Engineer: The target is a nuclear transport factor 2 family protein from Actinokineospora, possibly just one domain of it: MTEINTLIQRWATAEAAGDLPALQEITTPDFTAVGPVGFVLSRDQWLDRYRTGALRTDSITVDDLAVRDHGDTAVAIGRHTMTLAYQGNPTSGEFRVTHLLHRDGHRWRLAGQHLSQIRVPDRARAAQP

The starting binder is a nanobody: QVQLVETGGGSVQAGDSLTLSCAASERTFNPYLMGWYRQVPGKEREPVAALLVSVDKTNYADSVEGRFTISRDNAKNTMYLRMSSLKPEDTAVYYCAASRGPFSLDEDDYWGQGTQVTVSS

Modelled complex:
Amino acid sequence: MTEINTLIQRWATAEAAGDLPALQEITTPDFTAVGPVGFVLSRDQWLDRYRTGALRTDSITVDDLAVRDHGDTAVAIGRHTMTLAYQGNPTSGEFRVTHLLHRDGHRWRLAGQHLSQIRVPDRARAAQP
Amino acid sequence: QVQLVETGGGSVQAGDSLTLSCAASERTFNPYLMGWYRQVPGKEREPVAALLVSVDKTNYADSVEGRFTISRDNAKNTMYLRMSSLKPEDTAVYYCAASRGPFSLDEDDYWGQGTQVTVSS
């Protein structure tokens, strides 16, 4: 397992634990996240998702991970299956997630995250009379 | 179940301003995302503005940026769309929407019935 694959798993574990110190440690200070509706969150805003207790991530399963290493930067793209709850209401979703990574010396950290939600066209609704 | 009700639609002249309101039926309703969409007959519903409620962050379609402002009054549980410098191209049925979770808005989320905005040149 490469250092980058290990870092992505650490990220998934930290999200599912709501572990803000771990999330801060594995991200750059200028980390940004782009969410499903195109919102851009600073690292502080992204961490604030968990501080109120409204959001709980139960699990993130990462598969189909492709990593392109460019020396001091890297791009990791994976299929993420997430289960979570918002204000106590459980839900789940699938995303194609791009992580941008930066190495400062010998240490990789996440510099950016971009989620694109995976949706199958609703054929059942289109087929109804 | 939460109901969303739009008010404030109507007919105006190009260059005018109009403010739409979206009230939620439940006091405890605090969605992850809220937004405004619009639809011209024969075309697909398109996003206009969105609000990420927890961090008070806004996003706008390119066609309305600088002219429209989305906001929310948490005490009244009401979202607003202030539309200024209106153009005939802004003529549409406007819908408010709110997410069931931290995902993109879709048909299974909460939607209002819509309010007509008509801008005459």

Where do they meet?

Analyst: Largely along the target's strands. Binder L33, A50, L52, K57 and N59 gather around target F39. In CDR1, Y32 touches target Y86, while in CDR3, F103 lies against target L84, F95 and their neighbours. Numbering is sequential along each chain, with no antibody scheme. Every structure and every effect on binding here is computed, not measured.

Engineer: What does L33I/K57A do?

Analyst: It ranks higher and becomes the running best. In CDR1, I33 touches target V37 and F39 as leucine did. In CDR2, A57 gives up lysine's hydrogen bond to the target V40 backbone but stays against F39. Binder P31 gains a backbone hydrogen bond to target Y86, and binder V55 reaches target R49. The lysine's bond seems dispensable, though neither mutation can be credited alone.

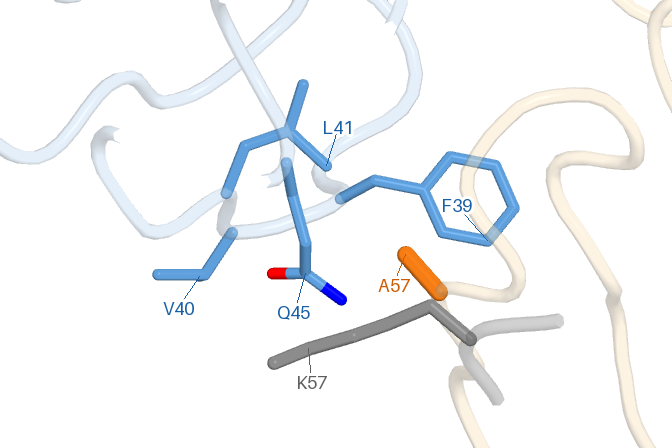
K57A beside target F39, V40, L41 and Q45, with the old side chain gray, the new one orange and target residues blue. These views use one predicted model apiece and draw its polar contacts as dashes; the text counts only contacts that most of the models share.

Engineer: How about A50Y/P102R on that design?

Analyst: Predicted binding is weaker. Y50 in CDR2 adds a hydrogen bond to the target V37 backbone, but binder I33 loses target F39 and binder L52 loses target L41, suggesting crowding. In CDR3, R102 keeps target L84, loses T91 and brings a positive charge near target R49, which may repel it.

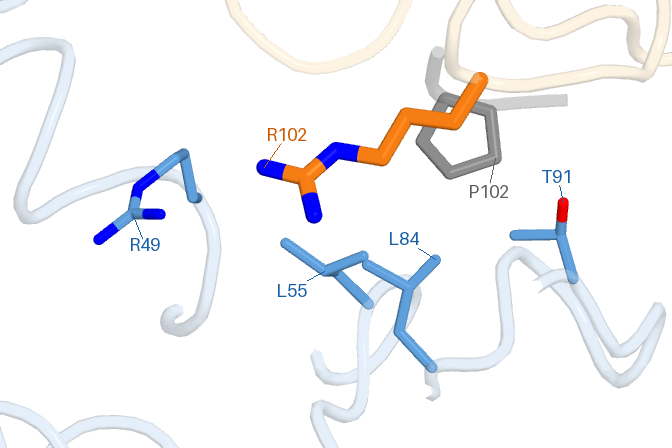
P102R with target R49, L55, L84 and T91.

Engineer: And Y32N/D106G?

Analyst: It ranks about the same, so the running best stays. N32 trades target L55 for Q87 while keeping Y86. Binder N30 gains hydrogen bonds to target Q87 and N89, perhaps offsetting the lost ring and binder P31's lost bond to Y86. In CDR3, D106 only grazes the target, and glycine makes no lasting contact.

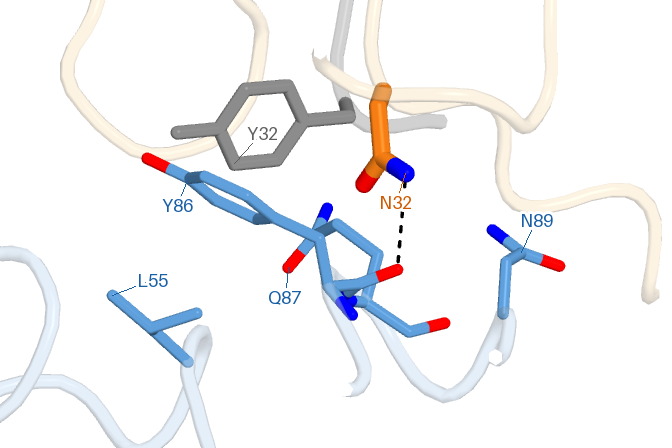
Y32N with target L55, Y86, Q87 and N89.

Engineer: What happens with L52N/R100E?

Analyst: That is a predicted loss. Leucine at CDR2 position 52 spans target F39 and L41, a hydrophobic pair, whereas polar asparagine reaches only F39. In CDR3, E100 merely brushes target Y86 and N89, as arginine did. Binder E107 also ends up near target D122, a like charge, so several things could contribute.

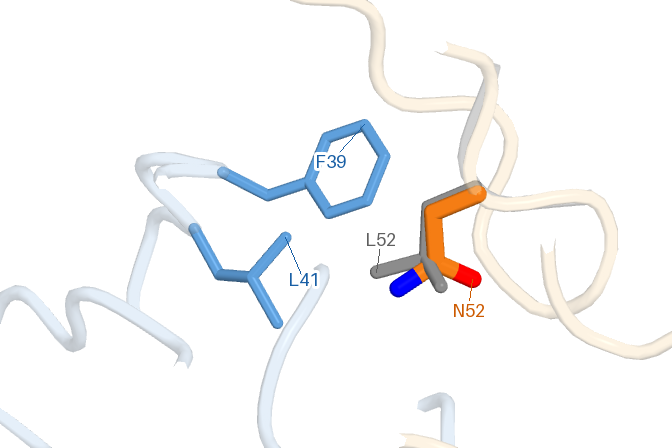
L52N with target F39 and L41.

Engineer: What about L52S/V55I, both in CDR2?

Analyst: It ranks far lower. S52 loses target L41. Binder V55 nestles against target L41 and the helix residues Q45, D48 and R49, with a backbone hydrogen bond to Q45. Isoleucine keeps only L41 and R49. I infer that even one extra carbon may fit poorly there, although serine could share the blame.

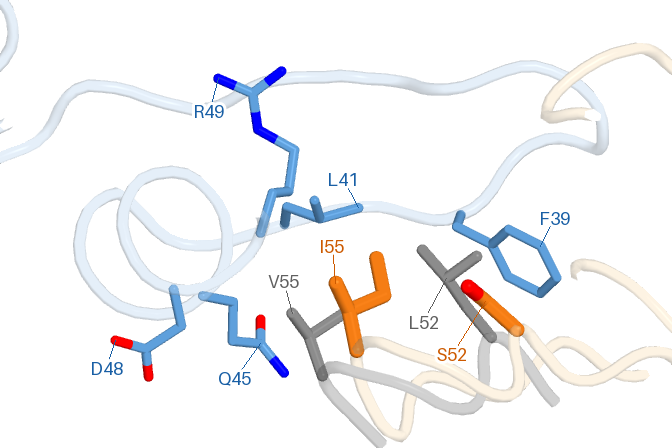
V55I and L52S with target F39, L41, Q45, D48 and R49.

Engineer: How does I33T/N59Y fare?

Analyst: It is predicted to bind worse. The smaller, more polar T33 keeps target F39 but lets go of V37. At the end of CDR2, Y59 spreads over target V37, G38 and F39, yet gives up asparagine's hydrogen bond to the G38 backbone. The broader contact apparently fails to repay those losses.

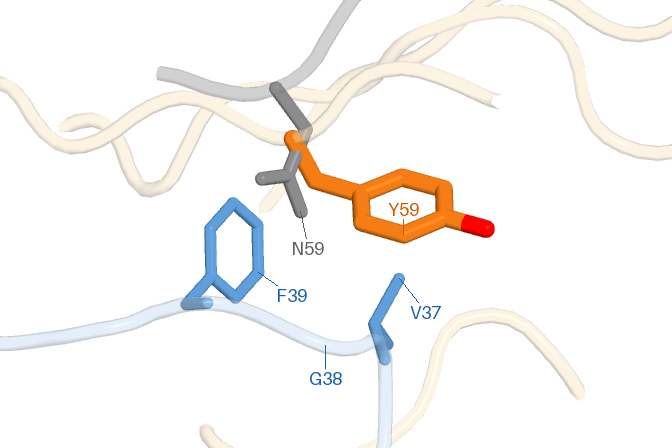
N59Y with target V37, G38 and F39.

Engineer: And L52V/R100I?

Analyst: This pair ranks lower. Valine is hydrophobic but shorter than leucine, and it too misses target L41, so reach probably matters along with chemistry. I100 makes firmer contact with target N89, while binder A57 leaves target F39 and binder P31 loses its bond to target Y86.

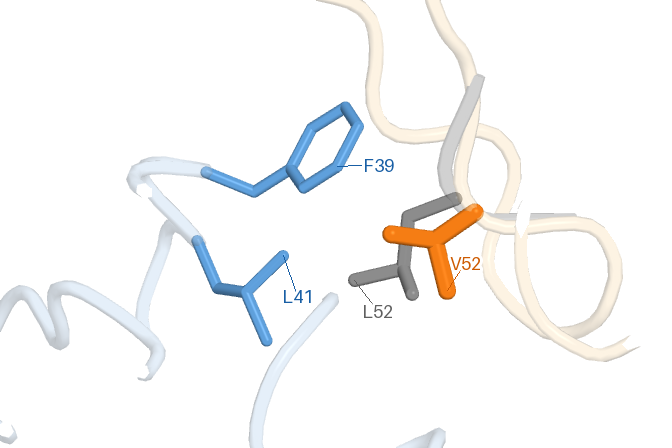
L52V with target F39 and L41.

Engineer: What comes of N30Y/R100G?

Analyst: A predicted gain, and a new running best. In CDR1, N30 touches target Q87 and bonds to Y86 through its backbone. Tyrosine lies across target A54, Y86 and Q87, plausibly burying more surface. G100 removes a long, charged side chain that hardly engages the target. Either change could be responsible.

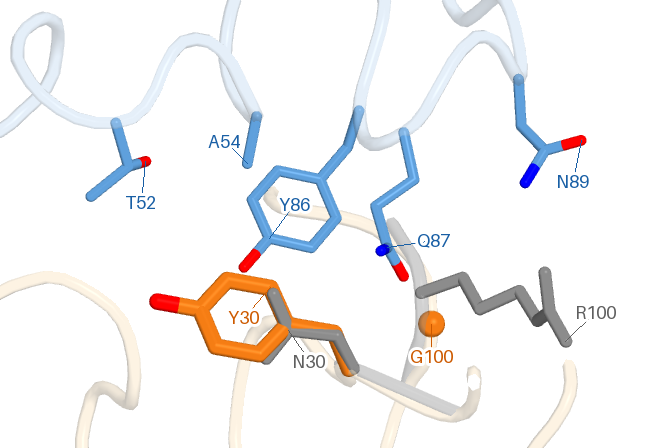
N30Y and R100G with target T52, A54, Y86, Q87 and N89.

Engineer: From there, what does I33L/V55T do?

Analyst: Predicted binding is much weaker. Restoring leucine at 33 loses target F39 and leaves only a faint touch on V37. T55 loses target D48 and R49 and scarcely reaches Q45. Threonine has nearly valine's shape, so its hydroxyl may be unwelcome against the helix. Leucine does reach F39 in the starting design, which suggests a broader loosening here.

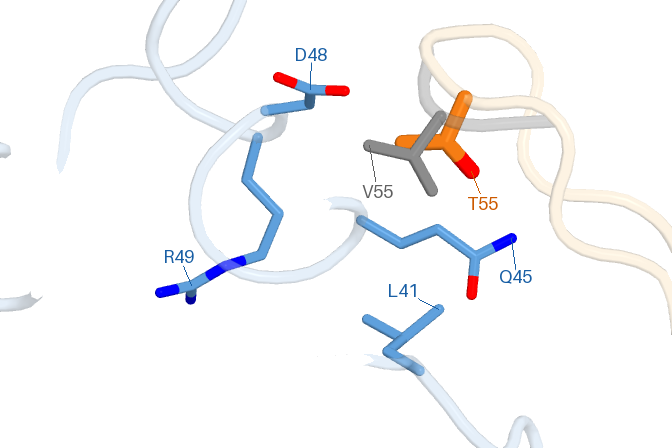
V55T with target L41, Q45, D48 and R49.

Engineer: How about Y30G/D56N?

Analyst: The design ranks lower. Without the ring, position 30 loses target A54 and only skims Y86, Q87 and N89. Binder P31 loses its bond to Y86, and binder F103 leaves target L84. D56 in CDR2 has little contact to give up, so the missing tyrosine is the likelier cause, though it is not isolated.

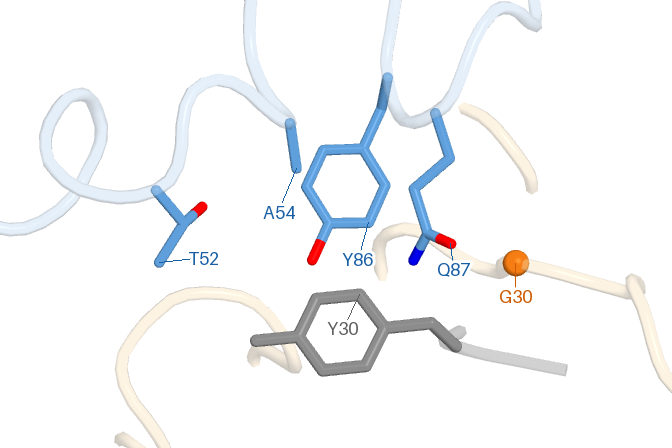
Y30G with target T52, A54, Y86 and Q87.

Engineer: And Y32W/G101L?

Analyst: It ranks higher and takes over as the running best. Y32 touches only target Y86 at this stage, and the larger tryptophan bridges Y86 and L55. In CDR3, leucine meets target Y86 and N89 where glycine has no stable contact. Binder P102 gains a backbone hydrogen bond to target T91, while binder F103 exchanges target T91 and G93 for M82. Together the mutations seem to enclose Y86 in nonpolar surface.

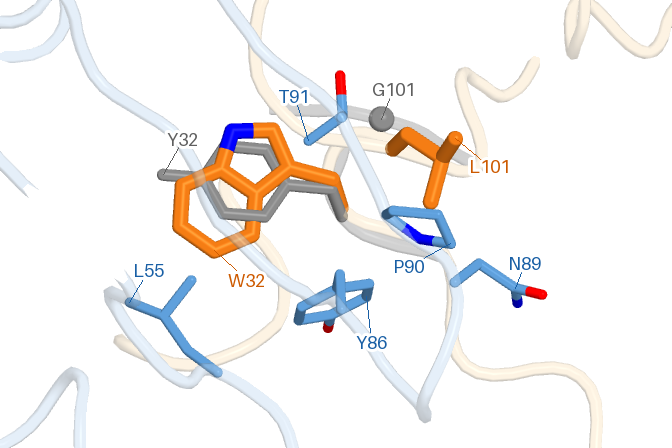
Y32W and G101L with target L55, Y86, N89, P90 and T91.

Engineer: What does L52F/G100R do to that design?

Analyst: It brings a large predicted loss. F52 still touches target F39 and L41, and the restored R100 only brushes Y86 and N89, so their own contacts do not explain it. Binder P102 loses target Y86 and its bond to T91. Perhaps CDR3 needs glycine's flexibility, or phenylalanine is too bulky.

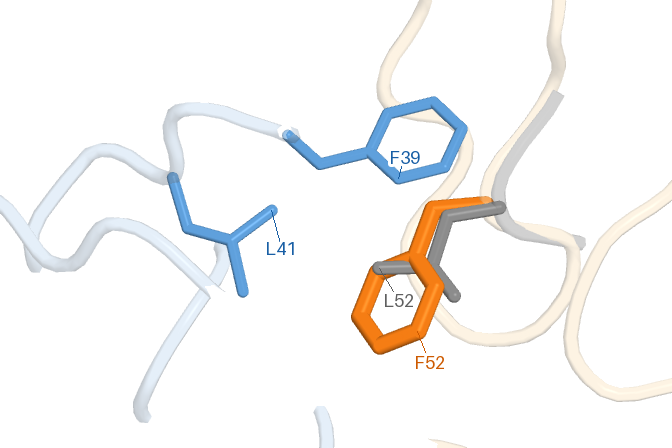
L52F with target F39 and L41.

Engineer: What about V55H/N59Y?

Analyst: It ranks much lower, and the binder has no reliable placement, so the new contacts cannot be read. The mutations remove valine's fit against the target helix and asparagine's bond to target G38. Histidine may be too large, but Y59 also appears in an earlier step that ranks lower.

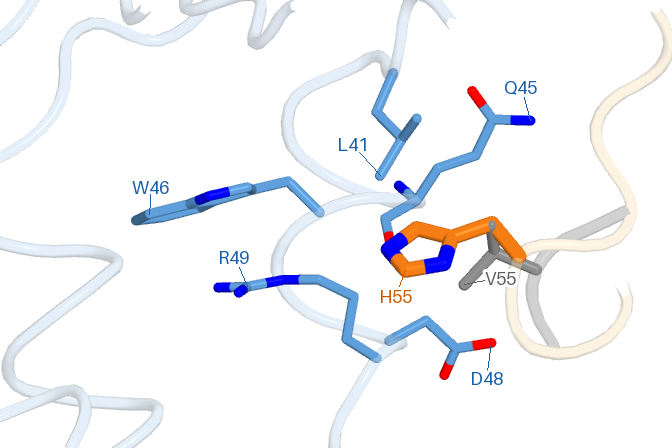
V55H, laid onto the earlier design's pose, with target L41, Q45, W46, D48 and R49.

Engineer: And W32M/N59A?

Analyst: It is predicted to bind far worse. M32 still reaches target L55 and Y86, though without tryptophan's broad, rigid face. A59 keeps target F39 but has no amide to bond to G38. Binder P102 also loses target Y86 and its T91 bond, and binder F103 loses target M82. Every replacement of N59 accompanies a predicted loss, hinting that its bond matters, but each comes with a second mutation.

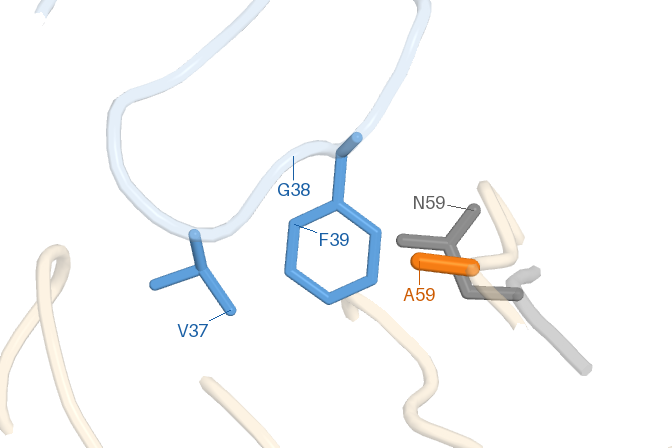
N59A with target V37, G38 and F39.

Engineer: How does P102V/S104E fare?

Analyst: Predicted binding is weaker. V102 keeps proline's contacts with target L84, Y86 and T91 but loses the backbone hydrogen bond to T91. Proline's ring may hold CDR3 in a suitable shape. Nearby, binder S104 only grazes target Q117, and glutamate finds no steady partner for its charge.

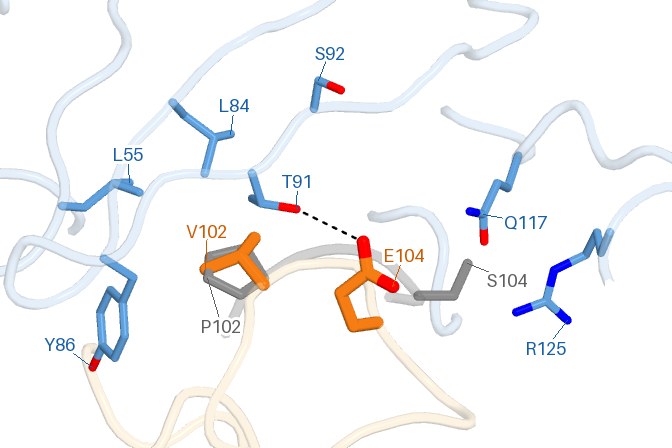
P102V and S104E with target L55, L84, Y86, T91, S92, Q117 and R125.

Engineer: Which design is best overall?

Analyst: The one carrying N30Y/Y32W/L33I/K57A/R100G/G101L. It ranks far higher than the start, and its predicted interface is confident. Its sequence is: QVQLVETGGGSVQAGDSLTLSCAASERTFYPWIMGWYRQVPGKEREPVAALLVSVDATNYADSVEGRFTISRDNAKNTMYLRMSSLKPEDTAVYYCAASGLPFSLDEDDYWGQGTQVTVSS

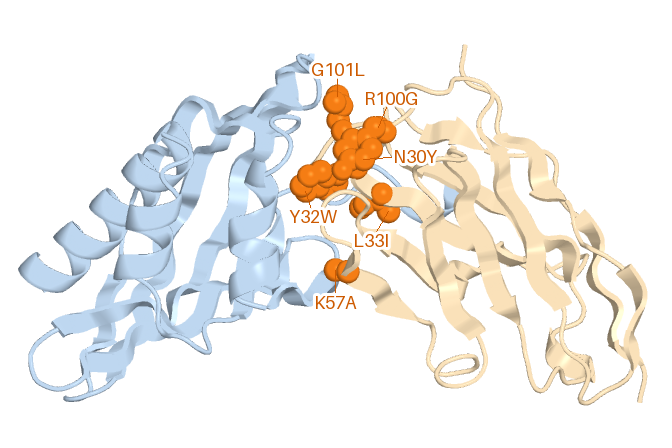
The whole final complex, with the target pale blue, the binder pale orange and side chains that differ from the start as orange spheres.

Engineer: So what does this target want from a binder?

Analyst: The predictions favor close, mostly nonpolar contact, with the caution that every step changes a pair of residues. Around target Y86, they favor aromatic rings at binder 30 and 32 and leucine at 101, with glycine beside it at 100. Binder P102 and F103 cover target L84 and its neighbours, and binder D106 forms a salt bridge with target R119.

Around target F39, they favor isoleucine at binder 33, alanine at 50, leucine at 52 to reach target L41, and asparagine at 59 to bond to the target G38 backbone. Alanine suffices at 57. Against the target helix, they favor compact, nonpolar valine at binder 55.

They disfavor shorter or bulkier replacements at binder 52, larger or polar ones at 55, losing the amide at 59, and replacing proline at 102, including with a positive charge near target R49.